Antibody substitutions against a GNAT family acetyltransferase

The starting design is an antibody Fv whose heavy chain (HC) rests mainly on a loop of a Bacillales GNAT family acetyltransferase, while its light chain (LC) lies along the neighboring helix. All structures and binding effects here are computed, and none is measured.

Target: MITINQVTDPQEIELLFEAYRAFYDQVPTEAARQFLHDRITQGESVALVMKDSGMPIGFVQLYPVFSSLQCQKAFILNDMYMTAAYRNKGLGEQLLQEVFRFAKAQGACYVTLETMPTNAPAKALYKKVGMVADMMQHYTKTL

Starting design: VH: QVQLQESGPGLVAPSQSLSITCTVSGFSLTKHIVNWVRQPPGKGLEWLGMISSQGTTYYNSALKSRLSISKDNSKSQVFLKMNSLHTDDTARYYCARVRRMYFDYWGQGTTLTVSS VL: DIVLTQSPASLSASVGETVTITCRASGNLIGELAWYQQKQGKSPQLLVYSTSDLADGVPSRFSGSGSGTQYSLKINSLQPEDFGSYYCQHEYLGKFTFGGGTKLEIK

Predicted starting complex, target first:
Amino acid sequence: MITINQVTDPQEIELLFEAYRAFYDQVPTEAARQFLHDRITQGESVALVMKDSGMPIGFVQLYPVFSSLQCQKAFILNDMYMTAAYRNKGLGEQLLQEVFRFAKAQGACYVTLETMPTNAPAKALYKKVGMVADMMQHYTKTL
Amino acid sequence: QVQLQESGPGLVAPSQSLSITCTVSGFSLTKHIVNWVRQPPGKGLEWLGMISSQGTTYYNSALKSRLSISKDNSKSQVFLKMNSLHTDDTARYYCARVRRMYFDYWGQGTTLTVSS
Amino acid sequence: DIVLTQSPASLSASVGETVTITCRASGNLIGELAWYQQKQGKSPQLLVYSTSDLADGVPSRFSGSGSGTQYSLKINSLQPEDFGSYYCQHEYLGKFTFGGGTKLEIK
Repeated sequence: MITINQVTDPQEIELLFEAYRAFYDQVPTEAARQFLHDRITQGESVALVMKDSGMPIGFVQLYPVFSSLQCQKAFILNDMYMTAAYRNKGLGEQLLQEVFRFAKAQGACYVTLETMPTNAPAKALYKKVGMVADMMQHYTKTL
Repeated sequence: QVQLQESGPGLVAPSQSLSITCTVSGFSLTKHIVNWVRQPPGKGLEWLGMISSQGTTYYNSALKSRLSISKDNSKSQVFLKMNSLHTDDTARYYCARVRRMYFDYWGQGTTLTVSS
Repeated sequence: DIVLTQSPASLSASVGETVTITCRASGNLIGELAWYQQKQGKSPQLLVYSTSDLADGVPSRFSGSGSGTQYSLKINSLQPEDFGSYYCQHEYLGKFTFGGGTKLEIK
């Protein structure tokens, strides 16, 4: 039985978060675990966990932002991870649809994310769920 | 081509210290995690510790007080030091590269015998 | 800490048979389990990662499966080169854990 709920105890997704970071060649650290804990417990992020019969199998982490032009809340979908055994079963699409429902219920006017231009599978999924590529350029200064 | 190769003293007396070197090629220690694993004769694999790309170390809790892992990125070398050796530290010692959450490449191992 | 329990500890089989080795975990691994093969006198080699993904060069007669706390490695149509020891492995917060191993011997 698949369920998707907001995470209130960061421990529910600690292993998923570690696996997510490891997928991007990031080392496991106590600082990373504390980071996840602090973002959730301080209300700086909103995480949803997908479970199969009570067992965590995937998560998303949203960062609240605001649209000054629409004067409304919005979210950045910053992290998304599904365990390998549960990929290619339509569950990623189901998780994204729940993100949109949750964000709308929270009064958000949009959900945005970034992906590499060369990531065709991810772009196909985002298009399938109704997301539209925008024309904005991103500038970064390393400090 | 990725390679790891261990070298060590072979035979060491009890109460002495072990120093084993893992020399790597085909990848950068600044981008990959390396682990140490040992295998006593006829026994299973036992994880000893890791050193991250950034130099962070984690150790097997049972052995932590006797272990030290360090590296020299410019020489492509990872070092395992173990103090206060006992005869039950006799084993084959491996270094292995981590990818994500698993070991994708292993060295051939070097045997340490702790005997008087 | 997660404990991995492999069974059987040893197994005898003939060339051409199909065998299954199991790894039971003391907690949910979220499908992050690897399998290694170690031939007599050689280093371990990665066979399977993330439960079911075959490492490069591993024949398709090997397959991994499982979820949660229960995982299996299946070897279809055993070949002479498949005899040796097999280990499961998991990682959490920088600490790695191996199963106790399964020795696969020729009957």

Numbering is sequential along each chain. Binder residues are marked HC or LC; unmarked residues belong to the target. HC Ile33 and HC Ser52 rest against Val27, and HC Arg100 and HC Met101 share Ala22. LC Ile30 meets Leu15, Leu16 and Thr83, while LC Glu91 lies near Glu18.

Does HC Y102R/LC L93K do anything to binding?

Prediction: Yes, it strengthens it. LC Leu93 lay against Arg33 and hydrogen-bonded to Glu18 through its backbone; lysine instead forms a salt bridge with Glu18, a plausible benefit. HC position 102 makes no lasting contact either way. The pose also shifts, adding a backbone hydrogen bond between HC Arg100 and Asp25, so credit is uncertain. This becomes the running best.

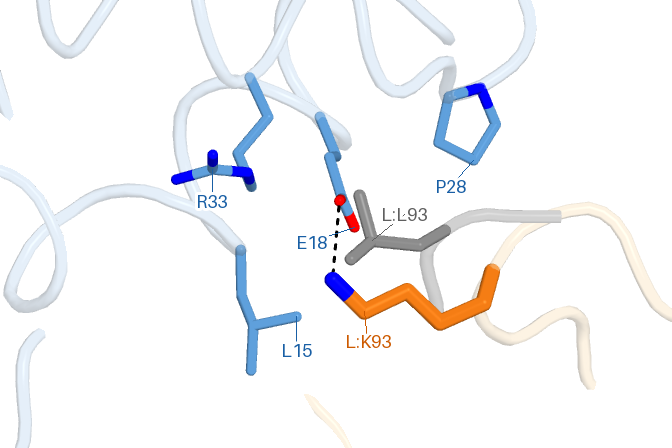
LC L93K near Glu18 and Arg33, with the old side chain gray, the new one orange and target residues blue. These views use one predicted model apiece and draw its polar contacts as dashes; the text follows the consensus of the predictions, so the two can differ.

True or false: the HC S53A/LC I30L variant would outperform the running best.

Prediction: False, the two would roughly tie. HC position 53 gives up only a glancing contact with Asp25 and Gln26. LC position 30 moves from Leu15 to Met55 and Thr83, apparently trading one hydrophobic contact for another. Neither substitution is kept.

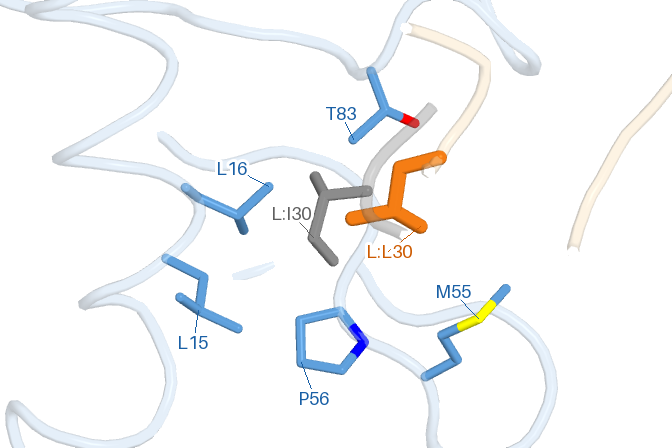
LC I30L beside Leu15, Met55 and Thr83.

Would one anticipate the LC T51V/LC E91Y variant to bind less well than the running best?

Prediction: No; one would anticipate better binding. LC Val51 reaches Ala84, where threonine had no stable contact. LC Glu91 only grazed Pro28, whereas tyrosine settles against Ala22 and removes a negative charge from the vicinity of Glu18. Covering these small nonpolar side chains may help at either site. Both substitutions carry forward.

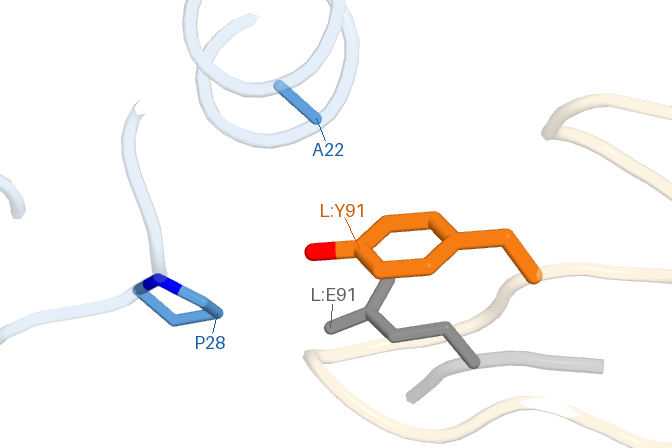
LC E91Y with Ala22 and Pro28.

Does HC H32N/LC F96Y have any effect on binding?

Prediction: Yes, it strengthens it. Neither position holds a contact with the target, before or after. Elsewhere, LC Ile30 gains a backbone hydrogen bond to Tyr81, LC Tyr91 hydrogen-bonds to Glu18, and LC Val51 extends to Ala85. The effect seems indirect, perhaps through how the binding loops are supported. This becomes the running best.

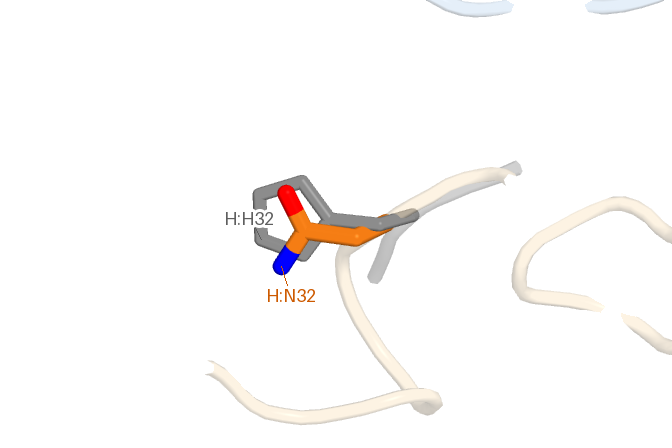
HC H32N, with no target residue close enough to draw.

True or false: the HC R99K/LC V51L variant would outperform the running best.

Prediction: False, they would be about level. HC Lys99 forms a salt bridge with Asp25, which arginine only brushed, and LC Leu51 covers Ala84 and Ala85 as valine did. Arg87 swaps a hydrogen bond with LC Ser50 for a salt bridge with LC Glu32. Exposed charge pairs often gain little over contact with water, which may apply here. The running best stands.

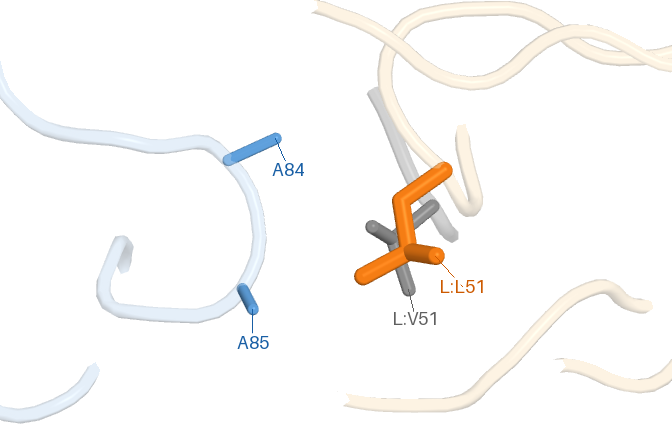
LC V51L beside Ala84 and Ala85.

Would one anticipate the LC Y91L/LC G94P variant to bind less well than the running best?

Prediction: Yes, much weaker binding is anticipated. LC Leu91 loses the tyrosine's hydrogen bond to Glu18 and its packing against Glu18 and Ala22. LC Pro94 presses on Pro28, which glycine only skimmed, but HC Tyr58 loses its packing there. Losing the ring and stiffening the loop could both contribute. The variant is dropped.

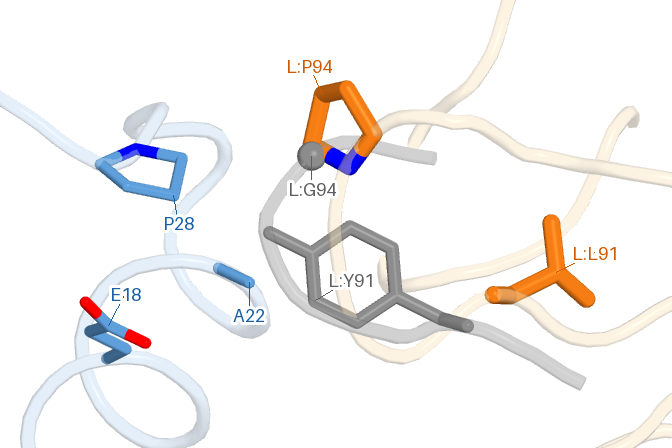
LC Y91L/LC G94P with Glu18, Ala22 and Pro28.

Does HC S52R/LC G31W do anything to binding?

Prediction: Yes, it weakens it greatly. HC Ser52 sat against Val27, and LC Gly31 lay just within reach of Tyr81 and Ala84. The variant has no reliable modelled placement, so its contacts are unknown. Two large side chains replacing small ones may crowd the interface. Neither is kept.

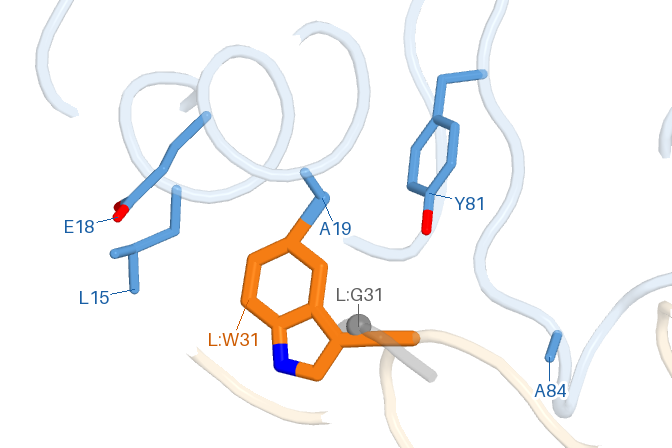
LC G31W near Leu15, Glu18, Ala19 and Tyr81.

True or false: the LC I30M/LC Y91K variant would outperform the running best.

Prediction: False, it would fall far short. LC Met30 keeps Thr83 and reaches Met55, but loses Leu15, Leu16 and the backbone bond to Tyr81. LC Lys91 forms a salt bridge with Glu18 yet leaves Ala22. Charge pairing seemingly cannot make up for the lost packing. The running best is unchanged.

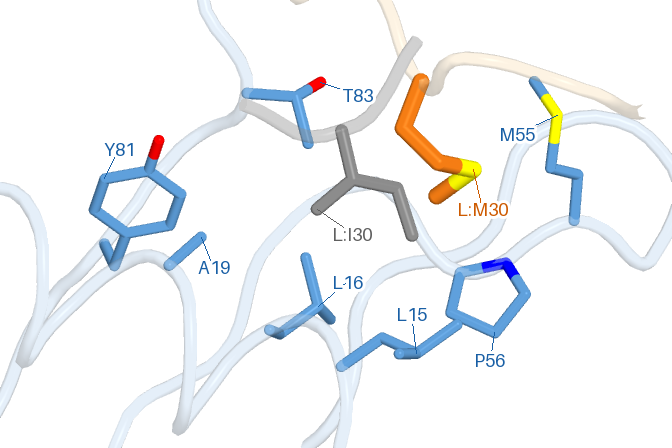
LC I30M among Leu15, Leu16, Met55 and Thr83.

Would one anticipate the HC V98I/LC G31Y variant to bind less well than the running best?

Prediction: Yes, weaker binding is anticipated. HC position 98 remains marginal to Asp25. LC Tyr31, unlike glycine, lies against Leu15, Glu18 and Ala19, hydrogen-bonding to Glu18 and the Leu15 backbone. However, LC Ile30 loses its bond to Tyr81, suggesting that the added contacts come at the cost of the loop's fit. Both substitutions are discarded.

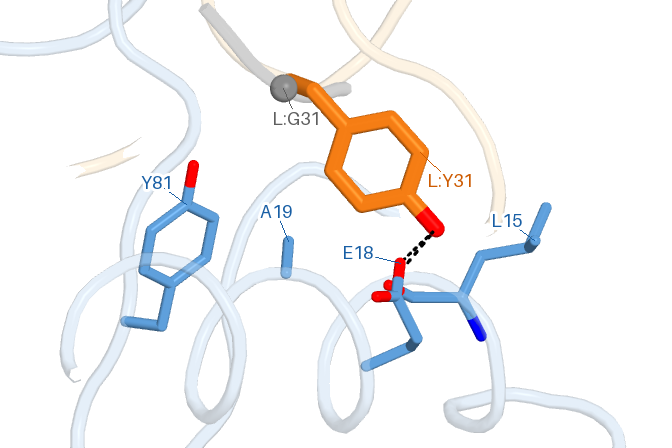
LC G31Y with Leu15, Glu18, Ala19 and Tyr81.

Does HC I33Y/HC R99H have any effect on binding?

Prediction: Yes, it weakens it sharply. HC Ile33 rested on Asp25, with HC Arg99 at that residue's fringe. No dependable binding arrangement emerges for the variant. A bulkier ring and less positive charge beside the aspartate are both possible causes. The running best stays.

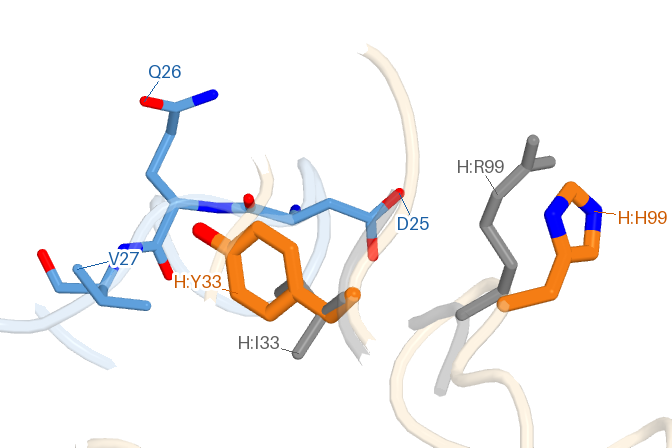
HC I33Y/HC R99H laid onto the earlier design's pose, with Asp25, Gln26 and Val27.

True or false: the HC R99N/LC G94S variant would outperform the running best.

Prediction: False, it would do far worse. The original residues only brushed the target, HC Arg99 at Asp25 and LC Gly94 at Glu18 and Pro28, yet the variant's position on the target becomes uncertain. Charge at the first site or backbone freedom at the second may matter more than direct contact. It is set aside.

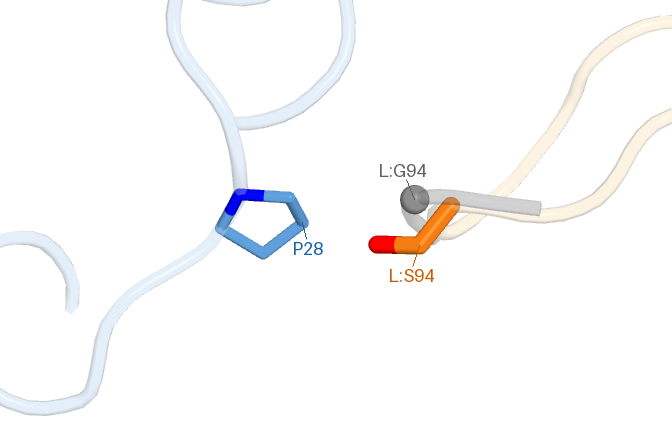
LC G94S near Pro28.

Would one anticipate the LC I30P/LC G94L variant to bind less well than the running best?

Prediction: Yes, far weaker binding is anticipated, with no trustworthy placement to inspect. Proline lacks a backbone NH and isoleucine's reach, so it could disrupt the hold of LC position 30 on Tyr81, Leu15 and Leu16. Leucine adds bulk where LC Gly94 skirted Pro28. Neither carries forward.

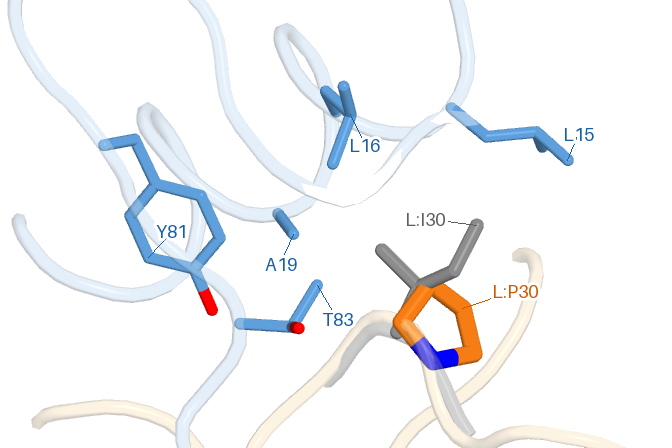
LC I30P among Leu15, Leu16, Tyr81 and Thr83.

Does HC R100P/LC G94S do anything to binding?

Prediction: Yes, it weakens it severely, and the modelled complex is unreliable. HC Arg100 lay against Phe23 and hydrogen-bonded to Asp25 through the backbone, an arrangement proline could disturb. Serine again replaces the flexible LC Gly94, so the proline cannot be singled out. The running best remains.

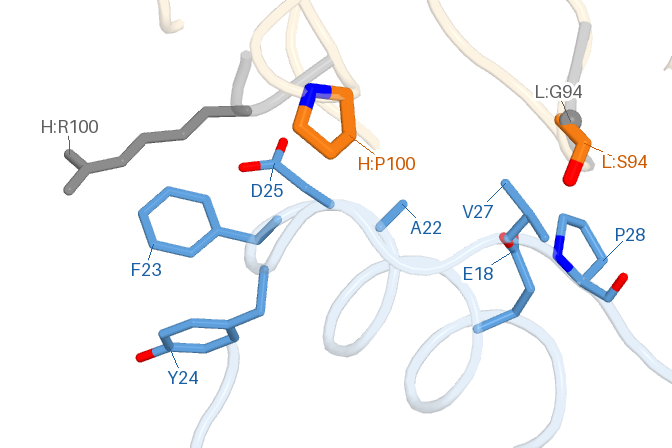
HC R100P/LC G94S laid onto the earlier design's pose, with Phe23, Asp25 and Pro28.

True or false: the HC I33Y/HC Y58F variant would outperform the running best.

Prediction: False, it would underperform by a wide margin. HC Tyr33 spreads from Asp25 across Gln26 and Val27, hydrogen-bonding to all three backbones, while HC Ser52 loses Val27. HC Phe58 touches Val27 and Pro28 but lacks the hydroxyl that bonded to the Pro28 backbone. These losses may matter, though contacts alone do not explain so large a drop. The variant is dropped.

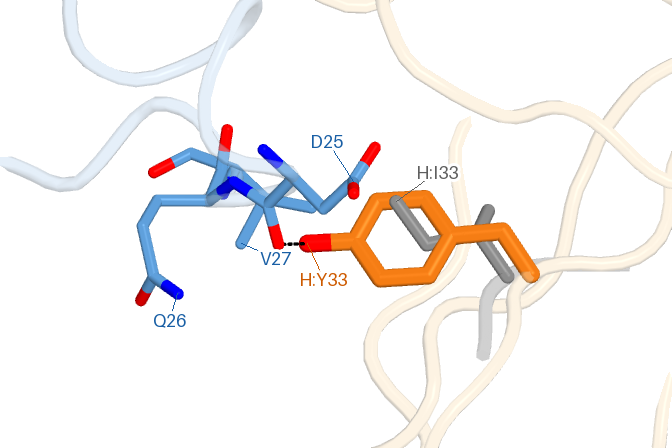
HC I33Y beside Asp25, Gln26 and Val27.

Would one anticipate the HC R99N/LC G31R variant to bind less well than the running best?

Prediction: Yes, much weaker binding is anticipated. HC Asn99 grazes Asp25 as arginine did, but without the charge. LC Arg31 makes only faint contact with Tyr81, Thr83 and Ala84. LC Glu32 gains a salt bridge with Arg87, but LC Ile30 again loses its bond to Tyr81, hinting that this loop needs its glycine. Neither substitution is kept.

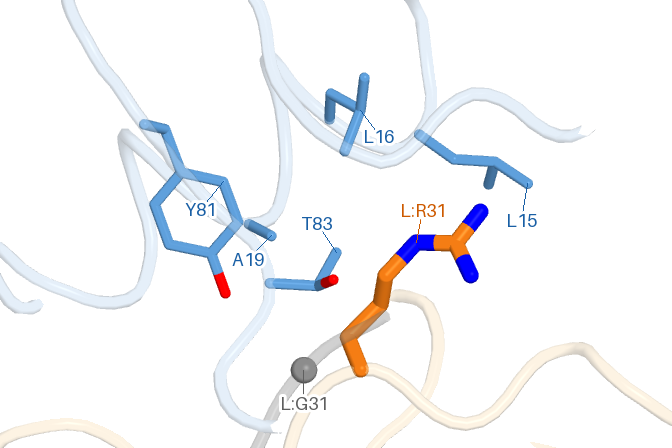
LC G31R near Leu15, Tyr81 and Thr83.

The overall best design carries HC H32N/Y102R and LC T51V/E91Y/L93K/F96Y. It is predicted to bind far better than the start, and its interface is modelled with confidence.

Final design: VH: QVQLQESGPGLVAPSQSLSITCTVSGFSLTKNIVNWVRQPPGKGLEWLGMISSQGTTYYNSALKSRLSISKDNSKSQVFLKMNSLHTDDTARYYCARVRRMRFDYWGQGTTLTVSS VL: DIVLTQSPASLSASVGETVTITCRASGNLIGELAWYQQKQGKSPQLLVYSVSDLADGVPSRFSGSGSGTQYSLKINSLQPEDFGSYYCQHYYKGKYTFGGGTKLEIK

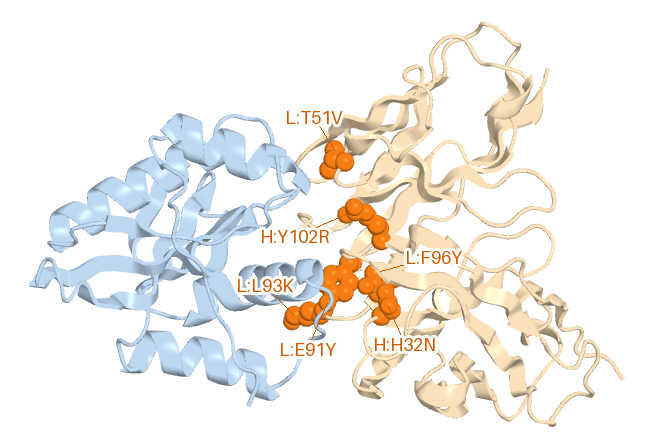
The final complex, with the target pale blue, the binder pale orange and side chains differing from the start as orange spheres.

Because substitutions came in pairs, individual preferences remain inferences. Along the target's helix, the predictions favor tyrosine at LC 91, covering Ala22 and hydrogen-bonding to Glu18. They favor a branched hydrophobic residue at LC 30, where isoleucine meets Leu15, Leu16 and Thr83 and bonds to Tyr81 through its backbone. LC Tyr92 and LC Lys93 also rest on Leu15, the lysine's early salt bridge having disappeared. Valine or leucine at LC 51 suits Ala84 and Ala85.

Around the target's loop, the predictions favor keeping HC Ile33 on Asp25, small HC Ser52 and HC Thr56 on Val27, and the HC Tyr58 hydroxyl at the Pro28 backbone. HC Arg100 and HC Met101 cover Phe23, and arginine or lysine suits HC 99 near Asp25.

They disfavor replacing LC Gly31 or LC Gly94, putting proline at LC 30 or HC 100, and enlarging HC 33 or HC 52. Extra contacts or salt bridges bring no predicted gain in variants that give up established packing and backbone hydrogen bonds.